Antibody substitutions at a charged surface of DNA polymerase mu

This site on DNA polymerase mu from therian mammals mixes arginines and glutamates with nonpolar helical side chains. A binder must therefore cover the nonpolar surface while finding partners for opposite charges that lie close together. All structures and binding changes reported here were computational predictions, not observations.

Target sequence: GTPPSTRFPGVAIYLVEPRMGRSRRAFLTGLARSKGFRVLDACSSEATHVVMEETSAEEAVSWQERRMAAAPPGCTPPALLDISWLTESLGAGQPVPVECRHRLE

Starting antibody Fv: VH: EVQLVESGGGLVQPGGSLRLSCAASGFNLKYKRIHWVRQAPGKGLEWVASIYPSRGTIYYADSVKGRFTISADTSKNTAYLQMNSLRAEDTAVYYCARSEYKKGKEYSYAMAYWGQGTLVTVSS VL: DIQMTQSPSSLSASVGDRVTITCRASQDINNELAWYQQKPGKAPKLLIYSASSLESGVPSRFSGSRSGTDFTLTISSLQPEDFATYYCQQMFILNPPWTFGQGTKVEIK

Structure prediction before any mutation:
Amino acid sequence: GTPPSTRFPGVAIYLVEPRMGRSRRAFLTGLARSKGFRVLDACSSEATHVVMEETSAEEAVSWQERRMAAAPPGCTPPALLDISWLTESLGAGQPVPVECRHRLE
Amino acid sequence: EVQLVESGGGLVQPGGSLRLSCAASGFNLKYKRIHWVRQAPGKGLEWVASIYPSRGTIYYADSVKGRFTISADTSKNTAYLQMNSLRAEDTAVYYCARSEYKKGKEYSYAMAYWGQGTLVTVSS
Amino acid sequence: DIQMTQSPSSLSASVGDRVTITCRASQDINNELAWYQQKPGKAPKLLIYSASSLESGVPSRFSGSRSGTDFTLTISSLQPEDFATYYCQQMFILNPPWTFGQGTKVEIK
């Protein structure tokens, strides 16, 4: 069979701009993909882990509310996570468990 | 105006303990990453530890792991470095610094604010 | 850990000279490098962030550049007040410890 392009079923990452910046987002996307993570190019209902940098809980919840208003009914909302979840997972080479310190909400 | 003021340095014997304080003003320490950076006499800068208090995210340099503990008391707007089992190589000026998420052409972190340092001497 | 190899360790130059200082990162750190100036008995002062962005209040004779993992600080026309030691520091988001180069002492003749 065809070798899989991703290694971690159930993990689909979306990196939110603008507070991450275009170059930094592209760098992190490339690095994550090289380690077998699935990183979405666009925000879609497939996202399981939405990652933001330097974003307050209030900003994150507001973003989520706007997104869920446009989402198909019955979608499981993604985890809203600080950049530290991604950087710890990249360091480990696999998704780390989501802890309270990672959650924006 | 943002300020960081270190205190608590002094002379201590090897194996001893000392607690440094970094009193912050002009910002809420809870929402900023605070670092300790040391400089041995005549030597370069060495990053020691950091804390992001609101998330509880803490990191240490390998040279101090298990001996030093960074903490923060957000009600006093103060970060601390508890130094145990001190060694001669821990002799340094200890700086407190705040990193910033800076936007230029691109985003990155940099240590934009520094205290004036406090001297720790570990000697027999 | 990411090593920052800074060169030269010291240099002497005359007022008006163009001075360059380099740092090499042991791995790709994107543009996540800062430059600091430190005068004797003082805390470091941020000069450059994101490899090439000038900190507010820093004279325009200071500039930074990047080529891959090689980073350069340039002083286009050295002034007497530029006598100091200069440090690079990587603050790559993935990898604490956030390490400094060994420093470059700039002496004015």

Heavy- and light-chain residues carry the prefixes H: and L:, target residues carry none, and numbering is sequential along each chain. Each variant was built on and compared with the baseline, the best design up to that point.

In our computational screen, H:E106L + H:Y107F + H:Y109N + L:D28Q was predicted to weaken binding greatly. H:Glu106 had hydrogen-bonded to the Ser23 backbone, H:Tyr107 had lain against Arg19, Met20 and Gly21, H:Tyr109 had hydrogen-bonded to Glu53 and Glu54, and L:Asp28 had touched Phe27. The variant had no reliable pose, so the cause remained unresolved.

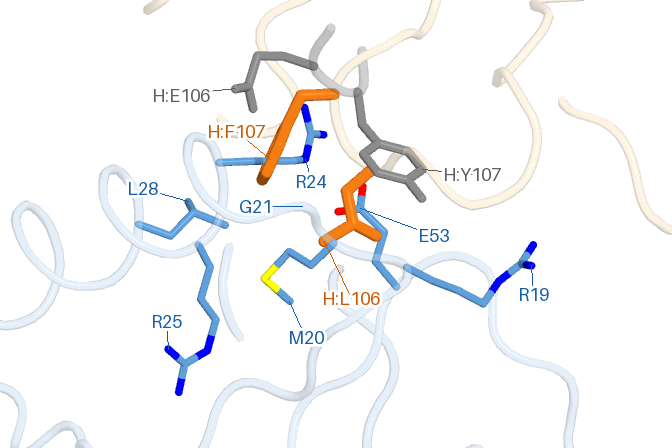
H:Y107F and H:E106L overlaid on the baseline pose near Arg19, Met20 and Gly21, with old side chains gray, new ones orange and target residues blue. Throughout, dashed lines are the polar contacts of just the one model drawn; the text follows the consensus of the predictions, so the two can differ.

Carrying H:Y59R + H:Y107S + H:Y109P + L:F92R, the binder was severely impaired in predicted binding and could not be placed confidently. The substitutions removed aromatic rings from the Arg19 loop, Glu54 and Phe27, probably at a cost in packing. H:Tyr59 had only grazed Glu88.

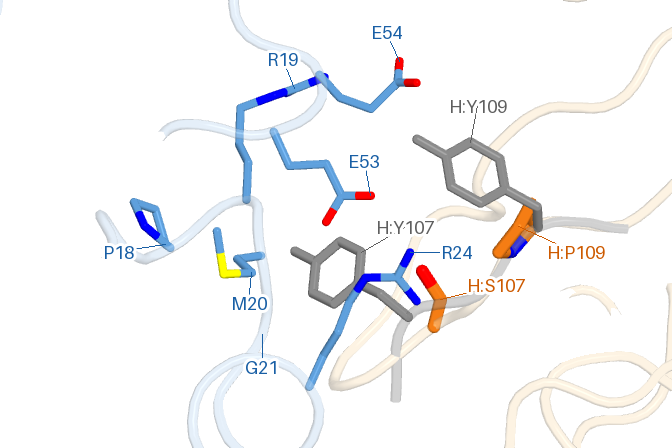
H:Y107S and H:Y109P overlaid on the baseline pose near Arg19, Glu53 and Glu54.

Introduced into this binder, H:R55N + H:Y101G + H:Y107I + L:E32D was roughly neutral for predicted binding and was not kept. Position H:55 lost its salt bridge with Asp82, and H:101 lost its hydrogen bonds to Arg19, Met20 and Glu53. However, H:Ile107 packed against Met20, Glu53 and Glu54, L:Asp32 preserved the salt bridge with Arg24, and H:Arg33 gained one with Glu54, which may have compensated.

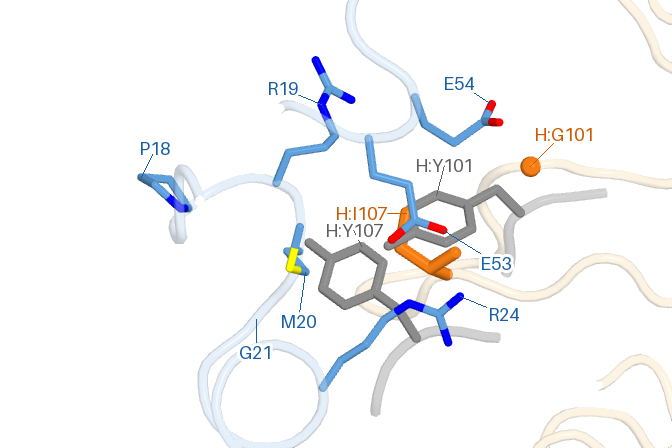
H:Y107I and H:Y101G near Met20, Glu53 and Glu54.

With L:E32Y engineered into the binder, the target was predicted to find it a much looser partner. No reliable pose remained. Tyrosine could not reproduce the salt bridge from this CDR-L1 position to Arg24, whereas aspartate had, suggesting a need for a small or flexible acidic side chain.

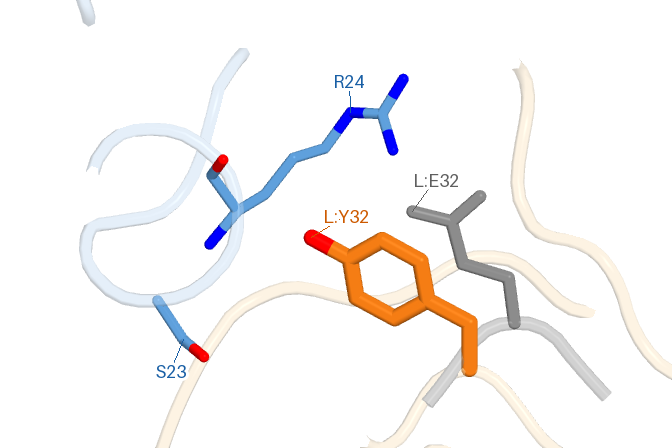
L:E32Y near Ser23 and Arg24.

The L:M91N variant was assessed next, and its predicted binding was stronger than that of the baseline, which it replaced. This CDR-L3 methionine had made no persistent contact, and the asparagine only brushed Arg24. The benefit therefore appeared indirect: H:Arg33 formed a salt bridge with Glu54, and H:Tyr52 packed against that residue and hydrogen-bonded to its backbone. Meanwhile, H:Arg55 released Asp82, and H:Tyr101 lost its hydrogen bond to Arg19.

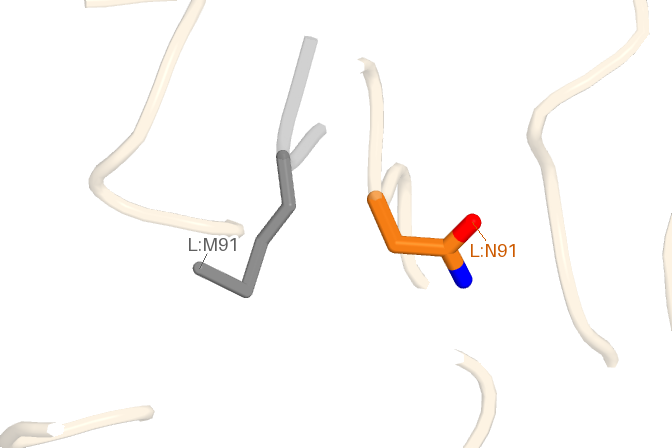
L:M91N, with no target residue close enough to be drawn.

The H:R55H + H:Y101F + L:E32P + L:F92P variant was a far worse predicted binder than the baseline, with no dependable pose. H:Arg55 had bonded to the Arg101 and Arg103 backbones, H:Tyr101 had rested on Arg19, and L:Phe92 on Phe27. Removing the acid opposite Arg24 again was a plausible cause, although the prolines may also have distorted the light-chain loops.

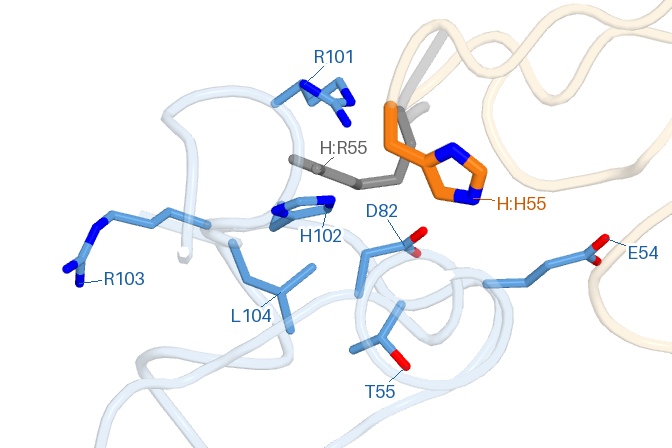
H:R55H overlaid on the baseline pose near Arg101, Arg103 and Leu104.

The screen predicted that H:Y52K + H:S54Q + H:Y107D + L:I93H would weaken binding sharply, and it gave no confident placement. H:Tyr52 and H:Tyr107 had both engaged Glu54, H:Ser54 had grazed Ser56, and L:Ile93 had packed against Arg24 and Ile83. An aspartate near the target's glutamates and a polar ring against Ile83 were both possible liabilities.

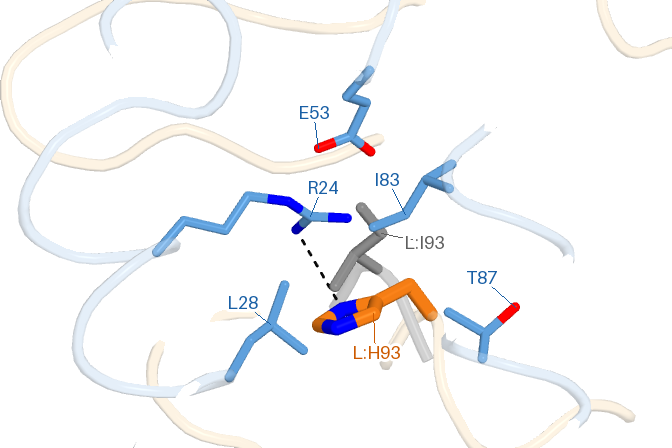
L:I93H near Arg24, Leu28 and Ile83.

Carrying H:Y52Q + H:S108D + H:Y109K, the binder was improved in predicted binding and became the baseline. In CDR-H3, H:Lys109 replaced tyrosine's hydrogen bond to Glu53 with a salt bridge and also bonded to the Arg19 backbone. H:Gln52 retained packing on Glu54 without the hydrogen bond, while H:Asp108 made no lasting contact. Elsewhere, H:Glu100 paired with Arg19, although H:Lys32 also approached that like charge. Better charge pairing probably helped, but no substitution was tested alone.

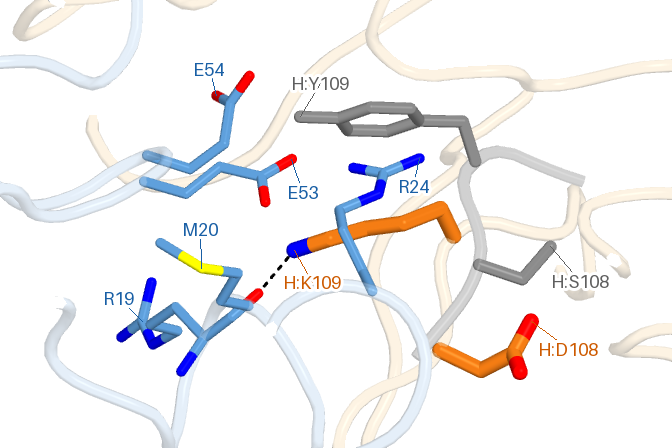
H:Y109K and H:S108D near Arg19, Arg24 and Glu53.

Introduced together, H:K32M + H:R33W + L:F92Y were a setback for predicted binding. Methionine removed the positive charge near Arg19, and L:Tyr92 still packed on Phe27. However, H:Trp33 offered Glu54 a hydrogen bond in place of a salt bridge, and H:Glu100 lost its pairing with Arg19. These ionic losses may have outweighed the relief from repulsion.

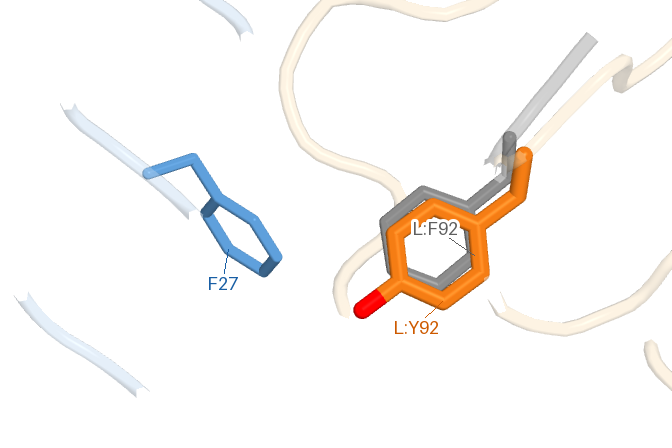
L:F92Y beside Phe27.

With H:Q52N alone, the target was expected to find the binder a looser partner. The shorter CDR-H2 amide kept its packing on Glu54 and added a hydrogen bond, so local contacts did not explain the decline. More distant losses may have mattered, as H:Glu100 parted from Arg19 and H:Tyr107 from Pro18.

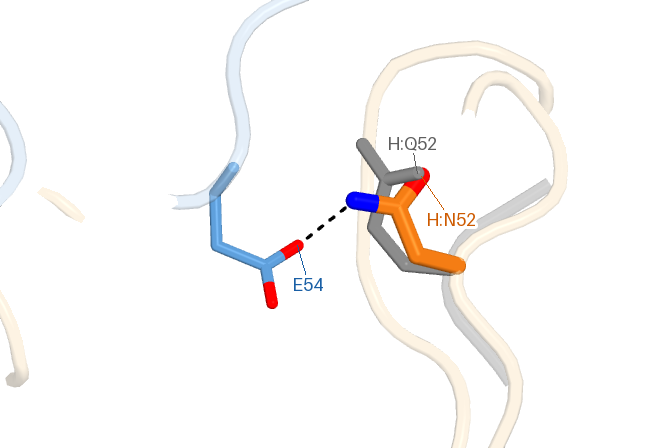
H:Q52N beside Glu54.

For H:E106S + H:Y107P + L:E32D + L:L94R, computed binding was far weaker than that of the baseline, and the pose was uncertain. The substitutions removed the H:Glu106 salt bridge with Arg22, the aromatic cover over Pro18 and Arg19, and the leucine against Thr87. L:Asp32 had previously maintained the Arg24 pairing, making it the less likely cause.

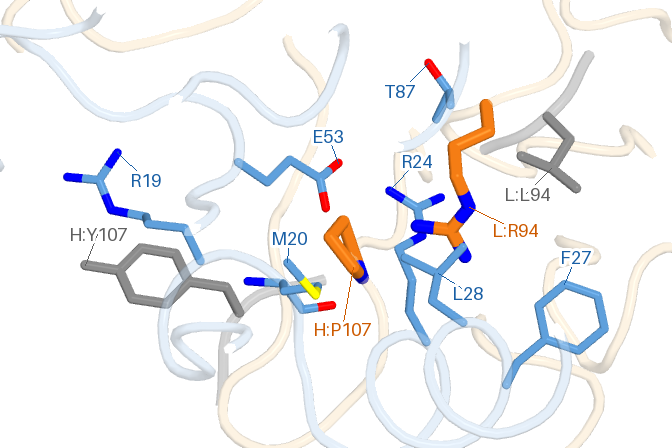
L:L94R and H:Y107P overlaid on the baseline pose near Arg19, Phe27 and Thr87.

The H:Y31S + H:K32I + L:F92L + L:I93F variant was a much worse predicted binder than the baseline and lacked a trustworthy pose. H:Tyr31 had packed on Ser56, H:Lys32 had sat near Arg19, and L:Phe92 had met Phe27. L:Ile93 had fitted among Arg24, Leu28 and Ile83, where phenylalanine may have been too bulky.

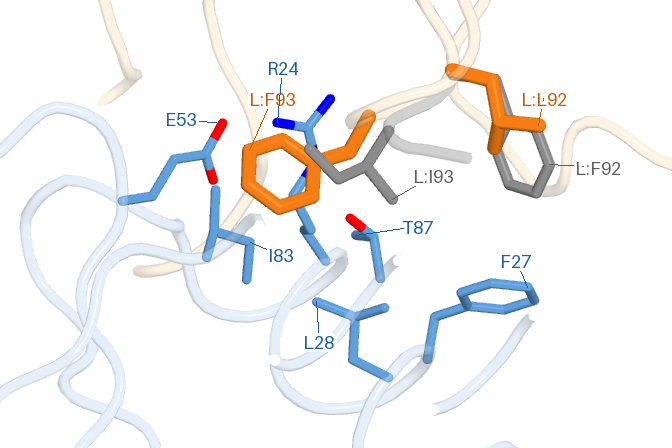
L:I93F and L:F92L overlaid on the baseline pose near Phe27, Leu28 and Ile83.

In the screen, H:R33K was predicted to weaken binding. Lysine kept the salt bridge from CDR-H1 to Glu54, but H:Gln52 lost its packing there and H:Glu100 again released Arg19. Charge alone thus seemed insufficient, and arginine's broader guanidinium group may have better supported the surrounding contacts.

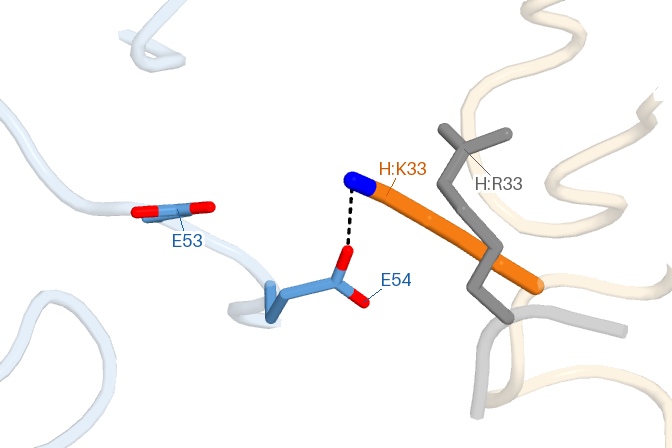
H:R33K near Glu53 and Glu54.

Carrying H:K32R + H:Q52N + H:Y101D + H:D108S, the binder was improved in modelled binding and became the baseline. H:Asn52 hydrogen-bonded to Glu54, H:Arg32 remained near the like-charged Arg19, and neither H:101 nor H:108 made steady contact before or after. H:Tyr31 gained a backbone hydrogen bond with Arg19 and H:Arg55 packed on Thr55, although H:Glu100 approached Glu53. The contacts did not clearly explain the gain, and because H:Q52N had been unfavorable alone, the accompanying substitutions evidently mattered.

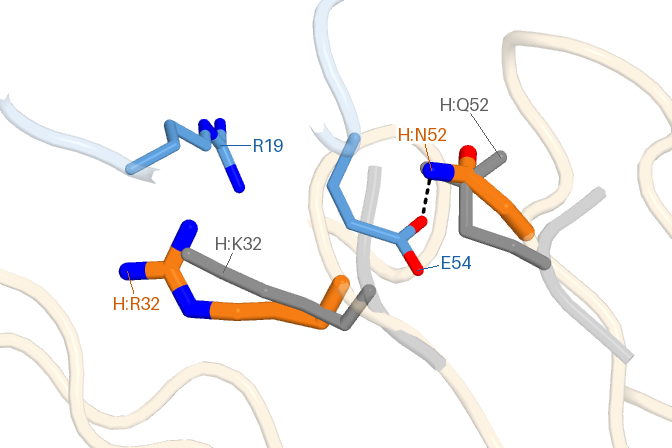
H:Q52N and H:K32R near Arg19 and Glu54.

Introduced into this baseline, H:R55P + H:E106Q + L:N31Y + L:L94Y was a setback for predicted binding. H:Pro55 still touched Leu104 but could not donate hydrogen bonds to the Arg101 and Arg103 backbones. H:Gln106 lost the Arg22 salt bridge, L:Tyr31 lost the Ser23 hydrogen bond, and L:Tyr94 packed on Leu90 instead of Thr87. The H:Glu100 pairing with Arg19 also disappeared, and new packing elsewhere apparently failed to compensate.

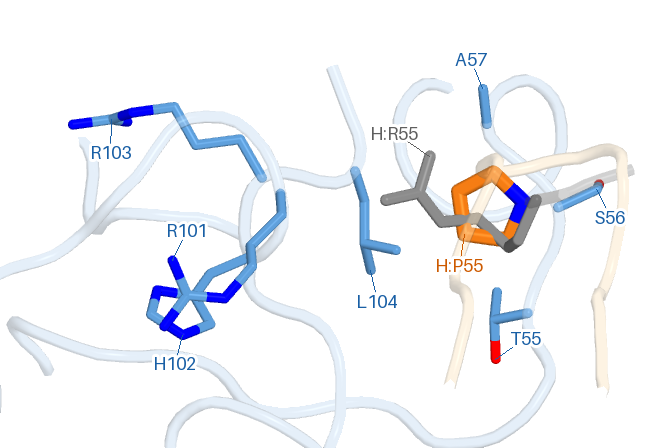
H:R55P near Thr55, Arg101, Arg103 and Leu104.

The best design carried H:K32R + H:Y52N + H:Y101D + H:Y109K + L:M91N, with H:108 restored to serine. It had a confident modelled interface and was predicted to bind far better than the starting antibody.

Final sequence: VH: EVQLVESGGGLVQPGGSLRLSCAASGFNLKYRRIHWVRQAPGKGLEWVASINPSRGTIYYADSVKGRFTISADTSKNTAYLQMNSLRAEDTAVYYCARSEDKKGKEYSKAMAYWGQGTLVTVSS VL: DIQMTQSPSSLSASVGDRVTITCRASQDINNELAWYQQKPGKAPKLLIYSASSLESGVPSRFSGSRSGTDFTLTISSLQPEDFATYYCQQNFILNPPWTFGQGTKVEIK

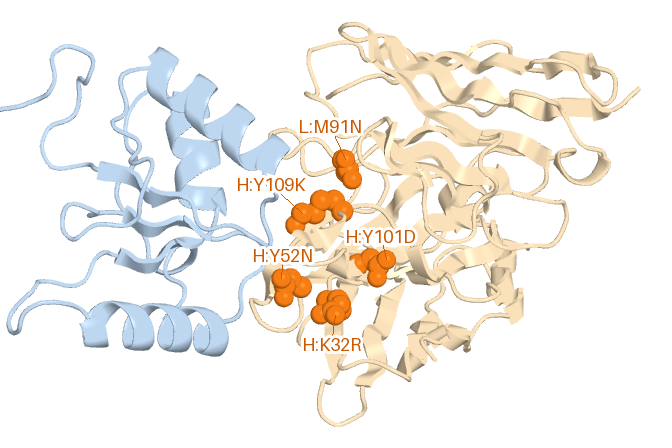
The final complex, with the target pale blue, the binder pale orange and side chains that differ from the start as orange spheres.

Overall, the predictions favored matched charges: an acid at L:32 for Arg24, arginine at H:33 for Glu54, lysine at H:109 for Glu53, and glutamates at H:100 and H:106 for Arg19 and Arg22. They also favored asparagine over methionine at L:91. The best design retained aromatic packing at H:107 and L:92, aliphatic side chains at L:93 and L:94, and backbone hydrogen bonds from H:Arg55, although these positions were only varied in combinations. The predictions argued against removing the acid opposite Arg24, introducing prolines into contacting loops, and making even conservative substitutions that separated H:Glu100 from Arg19.